Target, a DUF4276 family protein from Pseudomonadota: MRRVLVVGEDALCCALGERLVSTCLQGWQLAQTPIDTKGVTKLAAALPRYLEQARHVQPVLCIADTDGRCVAELLSQWLPRPDARLVLRLAVREAESWVLADREGFAEALAVPLNKLPQAPDEESDPKRLILTLVRRSKKRLLRQEMVSPDDPSKPGSGYNLHLCAFVHQHWNARHAAQRSPSLARALRRLETLGADHG

Starting design, a 74-residue minibinder: MTEIEFLEKVAKEFNKELKKKGLTFYIQVMADGNGGFLYDVIGFTPDEKFFKKTEKKIIKELKKKLKEFRKKNK

Predicted structure:
């Protein structure tokens, strides 16, 4: 039985990682419930332990975003000695760009207009704000009420992560999203390479 | 020095140059488990054409330097 450990910097990254495994590593199982490190700094600090697990126990998939930082600088500090069994993928700015990339799934499940979803979500400067703008006008009252702050429509509400993670778990199609997101397409290919090298 | 150690050093130098230019992607090279190498690029750019062009150029240079290394050591 082949297993993989999923590690994410937050709940959304964990949900995305789980869906990527089910999409790209068919027949593999999660080693345990995905680990939410509660921040990219904590994920980075833990990478040496995950690298040892990747080398000796099972492959590891780590999902985080760059928060606008230089990737070369981050990776030289975080992962000076990479290993093929540790797959680290960084979403551009925010993981929400990958969520938006399944345009049809997002529009249907969140009941927002398809024509307002970006064709190239990797190029969105503020994908979280775009999601808030869209769901504020969702046909589903529960989403309008819970995903957007009642005090500030530019800020997420208390149910933002819950509903977005539920969408990722229940509806988000990674292969459709990869058609719109080159960064996600590269992540899928990397995971498929891992699956092919199962050893 | 092994081939993977050599390639890791070369990739590290390319990544230093990418950092100096403020580019937002990073190059990794790893053994693929079958006697070959995995060349991977991590990161993102709003200009996908530029990214793909830069990726191809750098991977080509890594392969070229490996060929030169093999000539000098075998």
């Amino acid at each position: 039985m082949r297993r993989v450990l999923v590690v994410g910097e937050d709940a959304l990254c964990c949900a995305l990682g789980e869906r990527l495994v089910s999409t790209c590593l068919q027949g593999w199982q999660l080693a345990q419930t995905p680990i939410d490190t509660k921040g990219v700094t904590k994920l980075a600090a833990a990478l040496p332990r995950y690298l040892e697990q990747a080398r000796h126990v099972q492959p590891v998939l780590c999902i985080a975003d760059t928060d606008g930082r230089c990737v070369a600088e981050l990776l030289s500090q975080w992962l000076p000695r990479p290993d093929a069994r540790l797959v680290l993928r960084l979403a551009v700015r925010e993981a929400e760009s990958w969520v938006l990339a399944d345009r049809e799934g997002f529009a249907e499940a969140l009941a927002v207009p398809l024509n307002k979803l970006p064709q190239a979500p990797d190029e969105e400067s503020d994908p979280k704000r775009l999601i808030l703008t869209l769901v504020r006008r969702s046909k589903k009252r529960l989403l309008r009420q819970e995903m957007v702050s009642p005090d500030d429509p530019s800020k997420p509400g208390s149910g933002y992560n819950l509903h977005l993670c539920a969408f990722v778990h229940q509806h988000w199609n990674a292969r459709h999203a990869a058609q719109r997101s080159p960064s996600l397409a590269r992540a899928l290919r990397r995971l498929e390479t891992l699956g092919a090298d199962h050893g | 020095m092994t081939e993977i150690e050599f390639l890791e050093k070369v990739a590290k130098e390319f990544n230093k140059e990418l950092k100096k230019k403020g580019l937002t992607f990073y190059i990794q090279v790893m053994a693929d488990g079958n006697g070959g190498f995995l060349y991977d690029v991590i990161g993102f750019t709003p200009d996908e054409k530029f990214f793909k062009k830069t990726e191809k150029k750098i991977i080509k240079e890594l392969k070229k330097k490996l060929k030169e290394f093999r000539k000098k050591n075998k």

The site combined small, mostly nonpolar side chains with a group of arginines. In the starting complex, the binder's first strand laid Tyr26 against target Ala72 and Leu75, Gln28 against target Pro82, and Met30 along the target loop of Pro82, Asp83 and Ala84. On its second strand, Leu38 rested on target Arg190, Asp40 formed salt bridges with target Arg89 and Arg190, and Ile42 met target Leu75. Phe44, in the following loop, touched target Val92. From the binder's second helix, Glu48 and Phe51 converged on target Arg186. All structures and binding outcomes described here were computational predictions, not measured values.

Design 1 took the starting sequence as its parent, combined p.Leu38Gln in the second strand with p.Glu48Ile in the second helix, and ranked far lower. In the parent, Leu38 lay against target Arg190, while Glu48 touched target Pro182 and paired with Arg186. The variant could not be placed reliably on the target, so its contacts were unknown. Making a nonpolar contact polar and removing a charge partner could each have hurt, but the effects could not be separated. Neither change was kept.

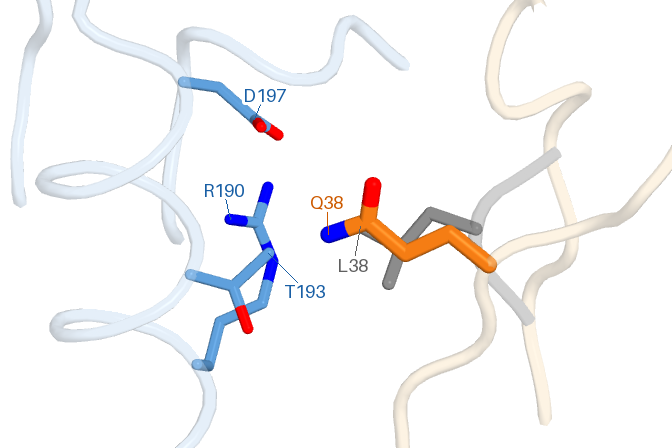
The p.Leu38Gln change laid onto the parent's pose, with the old side chain gray, the new one orange, and target Arg190, Thr193 and Asp197 blue. Throughout, dashed lines are the polar contacts of just the one model drawn; the description keeps to bonds found in a majority of the models.

Design 2, with p.Thr24Phe in a loop and p.Val29Leu in the first strand, ranked about level with the parent. Binder Thr24 had only grazed target Val71, and the much larger phenylalanine did no more than brush target Gly68 and Val71. Binder Val29 had faint contact with target Pro82, and leucine held no consistent contact. Binder Val41 newly met target Arg186, but the added bulk itself apparently found little to cover. The parent stayed.

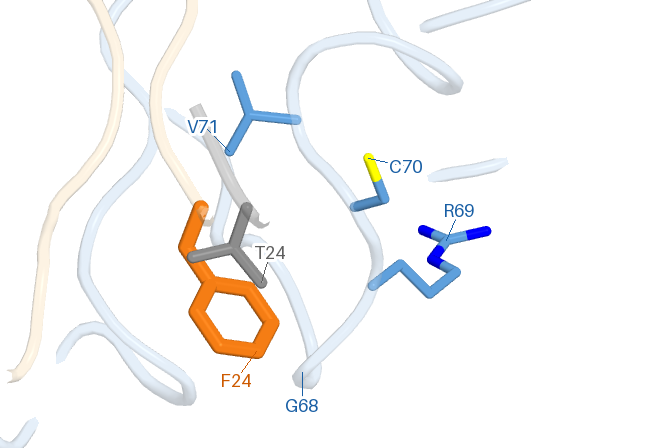
The p.Thr24Phe change beside target Gly68, Arg69, Cys70 and Val71.

Design 3 paired p.Met30Lys in the first strand with p.Phe51Gln in the second helix and was far inferior by the score. Met30 had covered the target loop from Pro82 to Ala84, and Phe51 had leaned on target Arg186. No trustworthy arrangement of the complex emerged. Both changes put polar groups in place of nonpolar contact surface, a plausible cost, although this pair could not show how much each contributed. Both were dropped.

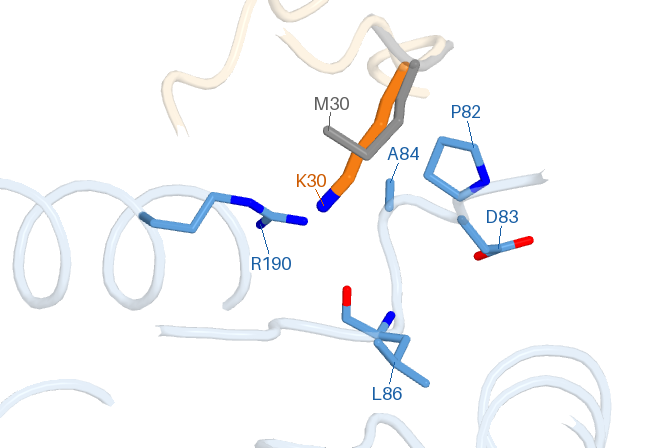
The p.Met30Lys change laid onto the parent's pose, with target Pro82, Asp83, Ala84, Leu86 and Arg190.

The single change in design 4, p.Asp40Gly in the second strand, ranked far lower than the parent. The aspartate had bridged target Arg89 and Arg190, and without it the binder's position on the target became uncertain. Glycine removed a negative charge facing those arginines, and its flexible backbone is also poorly suited to a strand. Either effect could have accounted for the fall, and Asp40 was retained.

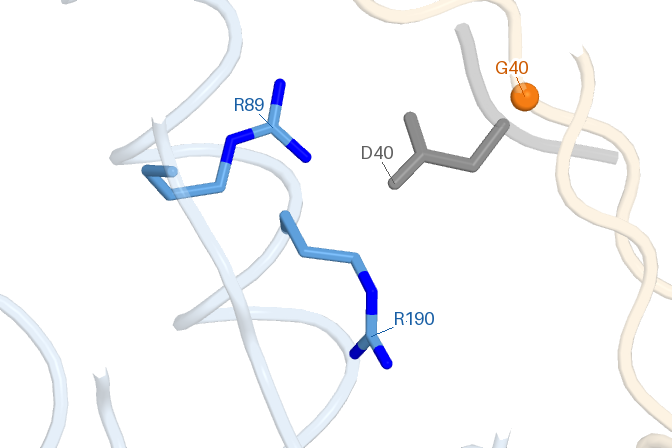
The p.Asp40Gly change laid onto the parent's pose, with target Arg89 and Arg190.

Design 5 carried p.Ile42Gln, further along the same strand, and was far superior by the score. Isoleucine had contacted target Leu75. Glutamine preserved that contact, reached target Arg89 and formed a hydrogen bond to the backbone of target Leu88. The likely advantage was that its amide could satisfy a polar group on the target's strand, which a hydrocarbon side chain cannot do. Elsewhere, binder Glu8 gained a salt bridge to target Arg81, binder Thr24 met target Cys70, and binder Tyr26 reached target Ser76, while Asp40 lost its bridge to target Arg190. This design became the parent.

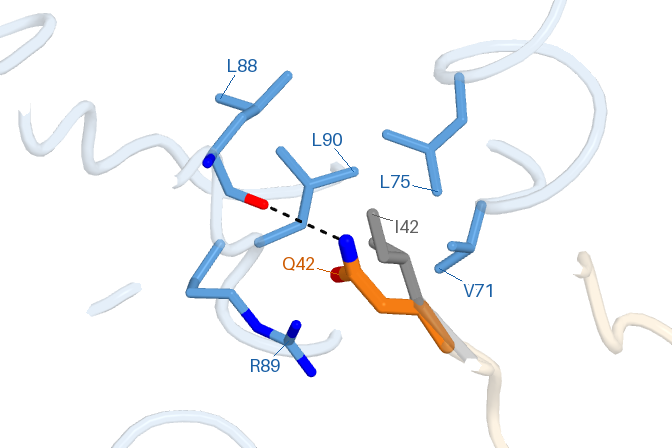
The p.Ile42Gln change among target Val71, Leu75, Leu88, Arg89 and Leu90.

Design 6 introduced p.Leu38Tyr in the second strand and p.Phe44Tyr in the loop after it, and ranked lower. Tyr38 gave up leucine's contact with target Arg190 and lay instead against Ala84, Thr193 and Asp197, hydrogen bonding to the last. Binder Phe44 had by now been touching target Val92, Asp122 and Glu123, of which tyrosine kept only Val92. Binder Gln42 added a bond to the backbone of target Leu90. The new hydrogen bonds apparently did not make up for what was lost, and the parent stood.

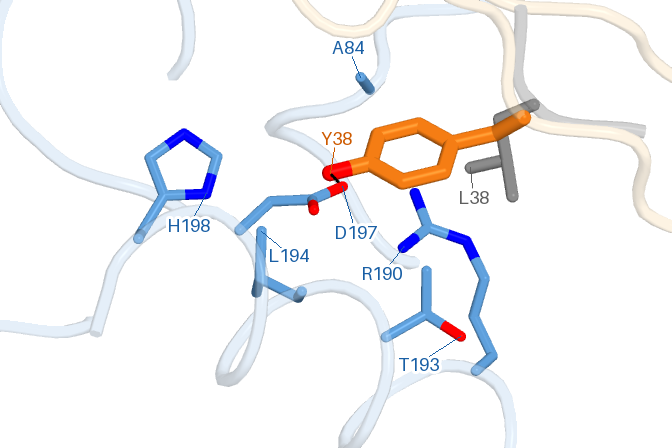
The p.Leu38Tyr change with nearby target residues, including Ala84, Arg190, Thr193 and Asp197.

Two first-strand changes, p.Tyr26His and p.Met30Ala, made design 7 inferior by the score. Histidine maintained the tyrosine's contacts with target Ala72, Leu75 and Ser76. Alanine still touched target Asp83 and Ala84 but no longer reached Pro82 as methionine had. The contacts thus pointed toward the shortened side chain at binder position 30, though this design alone could not establish that. Neither change was carried forward.

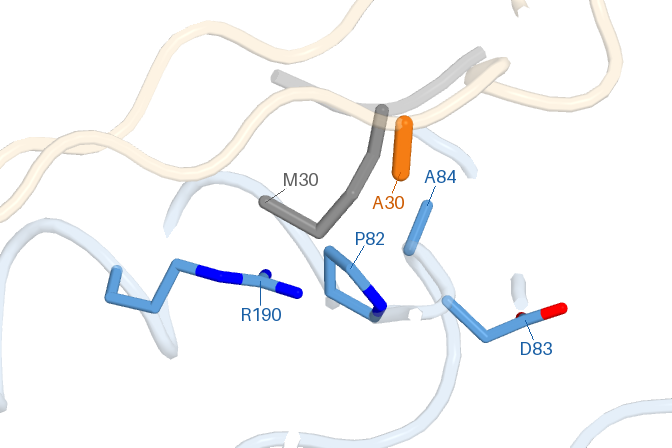
The p.Met30Ala change with target Pro82, Asp83, Ala84 and Arg190.

Design 8 contained p.Phe44Tyr alone and was comparable to the parent by the score. The ring stayed against target Val92 and Asp122 and lost touch with Glu123, so the extra hydroxyl seemed to be tolerated without being useful. By inference, p.Leu38Tyr was the more likely source of the decline in design 6. Phe44 remained in the parent.

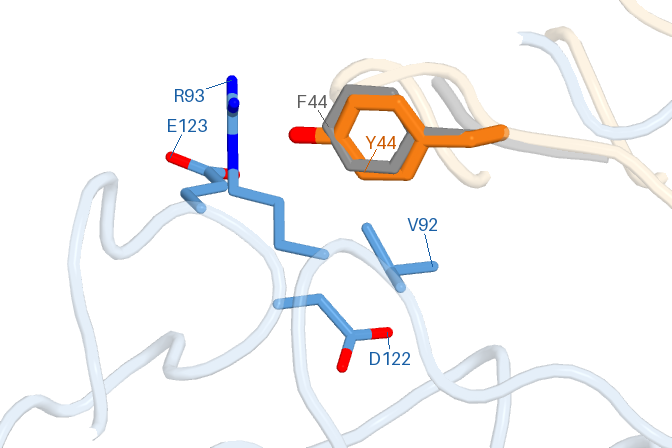
The p.Phe44Tyr change near target Val92, Arg93, Asp122 and Glu123.

With the neighbouring first-strand changes p.Met30Gln and p.Ala31Glu, design 9 ranked far lower. Glutamine met target Pro82, Asp83 and Ala84 just as methionine had, and binder position 31 only skimmed Ala84 before and after. The contacts therefore did not explain the result. Partial burial of a polar amide, or an added negative charge in the vicinity of target Asp83, were possibilities only. The pair was discarded.

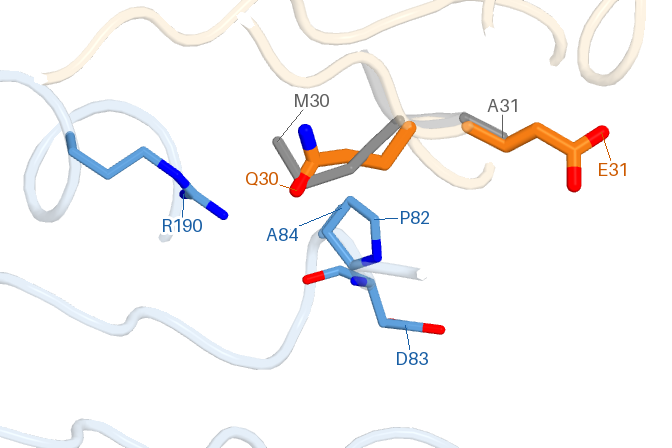
The p.Met30Gln and p.Ala31Glu changes with target Pro82, Asp83, Ala84 and Arg190.

Design 10, p.Tyr26His by itself, ranked about the same as the parent and was not adopted. The smaller ring covered the same stretch of target helix, Ala72, Leu75 and Ser76. The salt bridge from binder Glu8 to target Arg81 disappeared without evident cost. Either ring apparently served here, which strengthened the case that p.Met30Ala had been the liability in design 7.

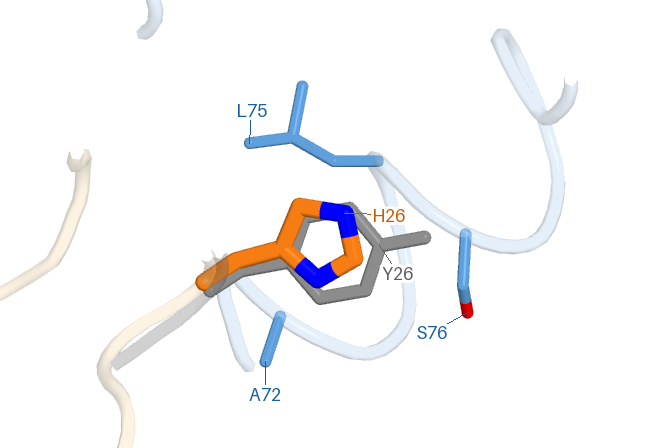
The p.Tyr26His change against target Ala72, Leu75 and Ser76.

Design 11 placed an aromatic residue on each strand through p.Met30Phe and p.Leu38Trp, and was inferior by the score. Phe30 retained methionine's contacts with target Pro82, Asp83 and Ala84. Trp38 kept target Arg190, added Thr193 and hydrogen bonded to Asp197. Binder Gln42 gained a bond to the backbone of target Leu90, but binder Gln28 lost its bond to the backbone of target Leu79, and Glu8 parted from target Arg81. The larger rings may have shifted the binder's seating, though neither could be blamed individually. The parent was unchanged.

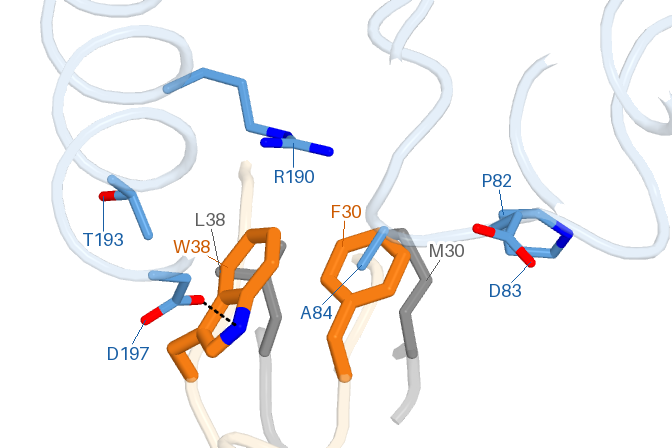
The p.Met30Phe and p.Leu38Trp changes with target Pro82, Asp83, Ala84, Arg190, Thr193 and Asp197.

In design 12, p.Glu55Leu in the second helix left the ranking essentially where it was. Glutamate had formed a salt bridge with target Arg189, whereas leucine made no lasting contact. Binder Glu8 also lost target Arg81, while Asp40 regained its bridge to target Arg190 and Gln42 bonded to the backbone of target Leu90. Either the Arg189 pairing was worth little, as is common for exposed salt bridges, or the gains offset it. Glu55 was kept.

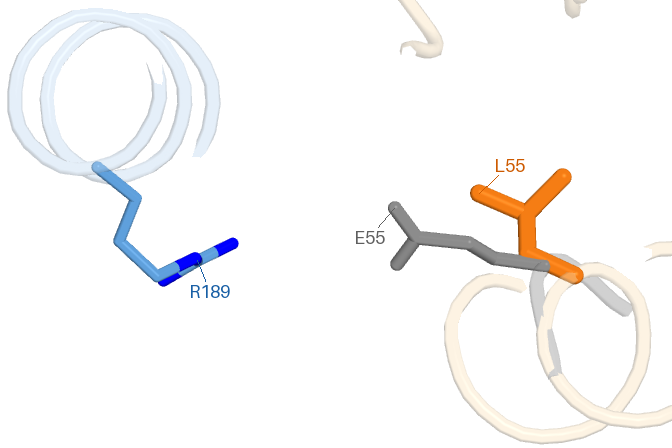
The p.Glu55Leu change beside target Arg189.

Design 13, carrying p.Gly43Phe in the second strand, was far inferior by the score. Glycine had sat just within reach of target Val71 and Arg186. The new ring pressed on Arg186, but neighbouring binder Phe44 lost target Asp122 and Glu123, and Glu8 lost target Arg81. A large side chain here probably disturbed the fit of the adjoining loop, or the backbone may have needed glycine's freedom. The change was rejected.

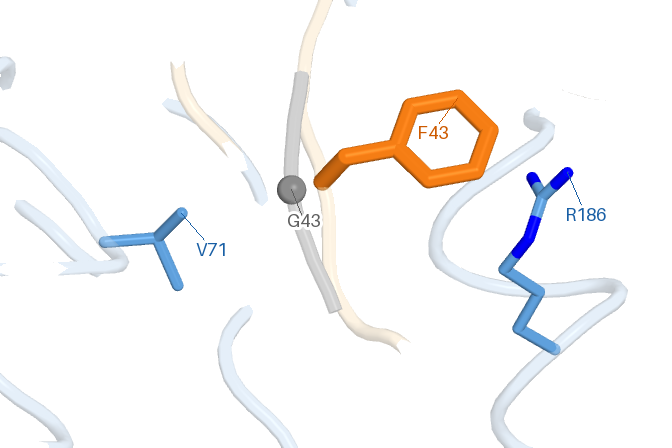
The p.Gly43Phe change with target Val71 and Arg186.

The first-strand change p.Gln28Val put design 14 lower in the ranking. Glutamine had both touched target Pro82 and hydrogen bonded to the backbone of target Leu79. Valine kept only the Pro82 contact, and the bridge from binder Glu8 to target Arg81 was again absent. Since that bridge had also vanished in designs that ranked level, the missing backbone bond was the better explanation. Valine suits a strand, but its short side chain has no polar group to offer. The parent stayed.

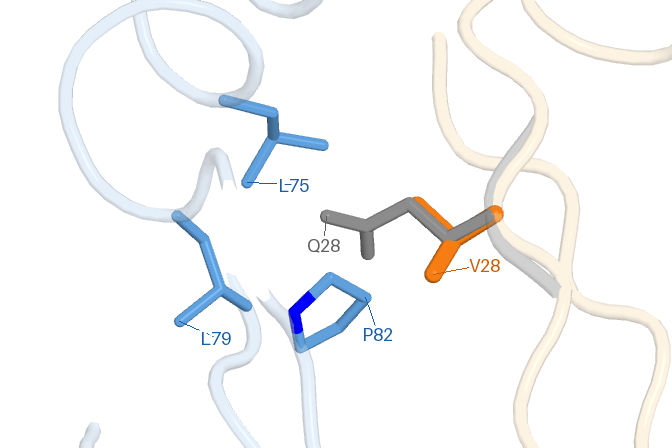
The p.Gln28Val change with target Leu75, Leu79 and Pro82.

Design 15 combined p.Gln28His and p.Asp32Leu, both in the first strand, and ranked higher. Histidine preserved the bond to the backbone of target Leu79 and the contact with Pro82, and its ring also lay against Leu75 and Leu79. Binder Asp32 had only grazed target Ala84 and Asp197, whereas leucine settled against Asp197. Alongside, the backbone of binder Gly33 formed a hydrogen bond to Asp197, and binder Leu38 reached target Thr193. Removing a carboxylate near target Asp197 may have relieved repulsion, while histidine added surface without sacrificing the polar contact. Neither change was tested alone, so the credit belonged to the pair. Both joined Gln42 in the new parent.

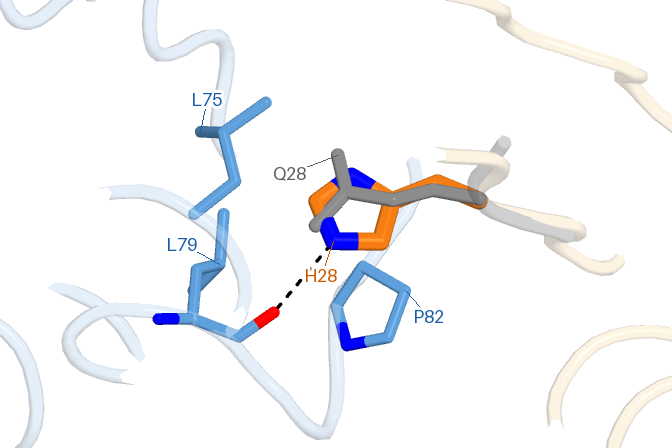
The p.Gln28His change with target Leu75, Leu79 and Pro82.

Design 16 brought p.Tyr26Pro into the first strand and ranked far lower. Proline still touched target Ala72 and Leu75 but lost Ser76, and nearby binder His28 lost both its contact and its hydrogen bond with target Leu79. New contacts from binder Asp40 to target Arg190 and from Gln42 to the backbone of target Leu90 did not compensate. Unlike the tolerated histidine, proline lacks a backbone NH and restricts the chain's geometry, so it probably distorted the strand. Tyr26 was retained.

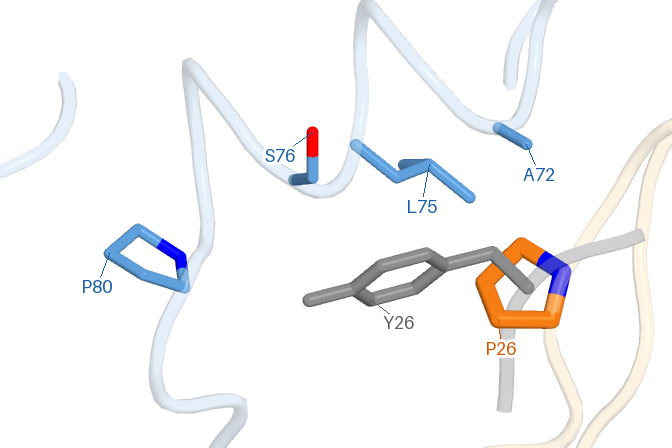
The p.Tyr26Pro change near target Ala72, Leu75, Ser76 and Pro80.

On its own, p.Met30Lys left design 17 far inferior to the parent by the score. Lysine reached target Asp83 and Ala84 but lost Pro82, as alanine had, although binder Asp40 recovered its bridge to target Arg190. Lysine resembles methionine in length and flexibility, so its charge was the likely problem, being costly to shield from water and unwelcome near Arg190. This suggested that it had also contributed to the fall of design 3, and left the effect of p.Phe51Gln unresolved. Met30 stayed.

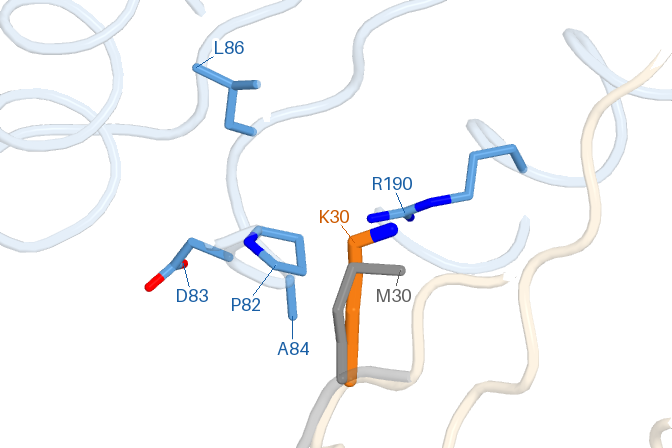
The p.Met30Lys change with target Pro82, Asp83, Ala84, Leu86 and Arg190.

Design 18 made the loop change p.Thr24Asp and was superior by the score. Threonine had rested on target Cys70. Aspartate touched target Cys70 and Val71 and hydrogen bonded to the backbone of target Val71 and Ala72. Those residues begin a helix, where free backbone NH groups make good partners for a carboxylate. Capping the helix in this way would explain why aspartate helped where phenylalanine, in design 2, had brought no evident benefit. The change was kept.

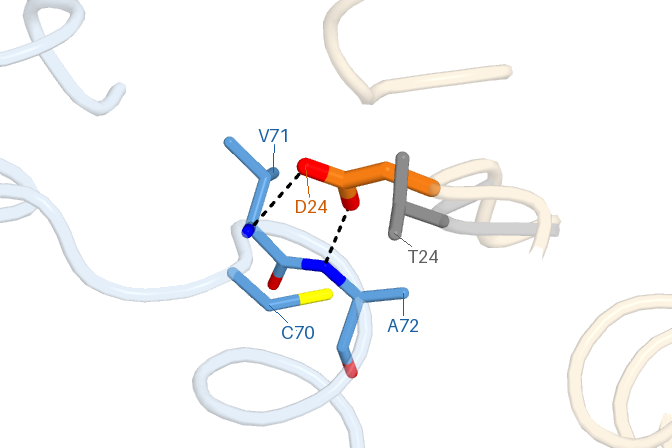
The p.Thr24Asp change beside target Cys70, Val71 and Ala72.

Design 18 was the best overall, carrying p.Thr24Asp, p.Gln28His, p.Asp32Leu and p.Ile42Gln. It ranked far higher than the start, and its interface was predicted with confidence.

Its sequence: MTEIEFLEKVAKEFNKELKKKGLDFYIHVMALGNGGFLYDVQGFTPDEKFFKKTEKKIIKELKKKLKEFRKKNK

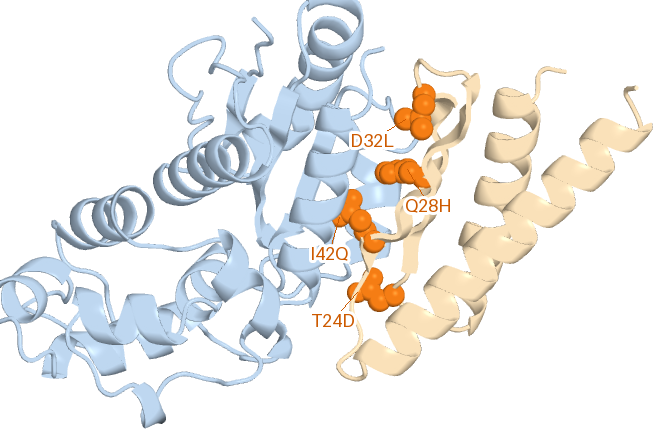
The whole final complex, with the target pale blue, the binder pale orange, and the side chains that differ from the start as orange spheres.

The predictions favored a binder whose side chains hydrogen bonded to the target's backbone while also fitting against its surface. The clearest cases were binder Gln42 at target Leu88 and binder Asp24 at target Val71 and Ala72. Binder position 28 preferred a side chain able to bond to target Leu79, and ranked best as histidine accompanied by an uncharged Leu32 beside target Asp197. Around these, the predictions favored a flexible, nonpolar methionine at 30 over target Pro82, a flat ring at 26 (tyrosine or histidine) and at 44 (phenylalanine or tyrosine), and an aspartate at 40 facing target Arg89. Binder Leu38 at target Arg190, and Glu48 and Phe51 at target Arg186, also seemed worth preserving, although they were only ever changed alongside another residue. The salt bridges from binder Glu8 and Glu55 appeared dispensable.

The predictions disfavored proline at binder position 26, valine at 28, lysine at 30, glycine at 40 and a bulky ring at 43. Designs with large aromatics at 38 also ranked lower despite their new hydrogen bonds, so an added contact was not in itself a sign of better predicted binding.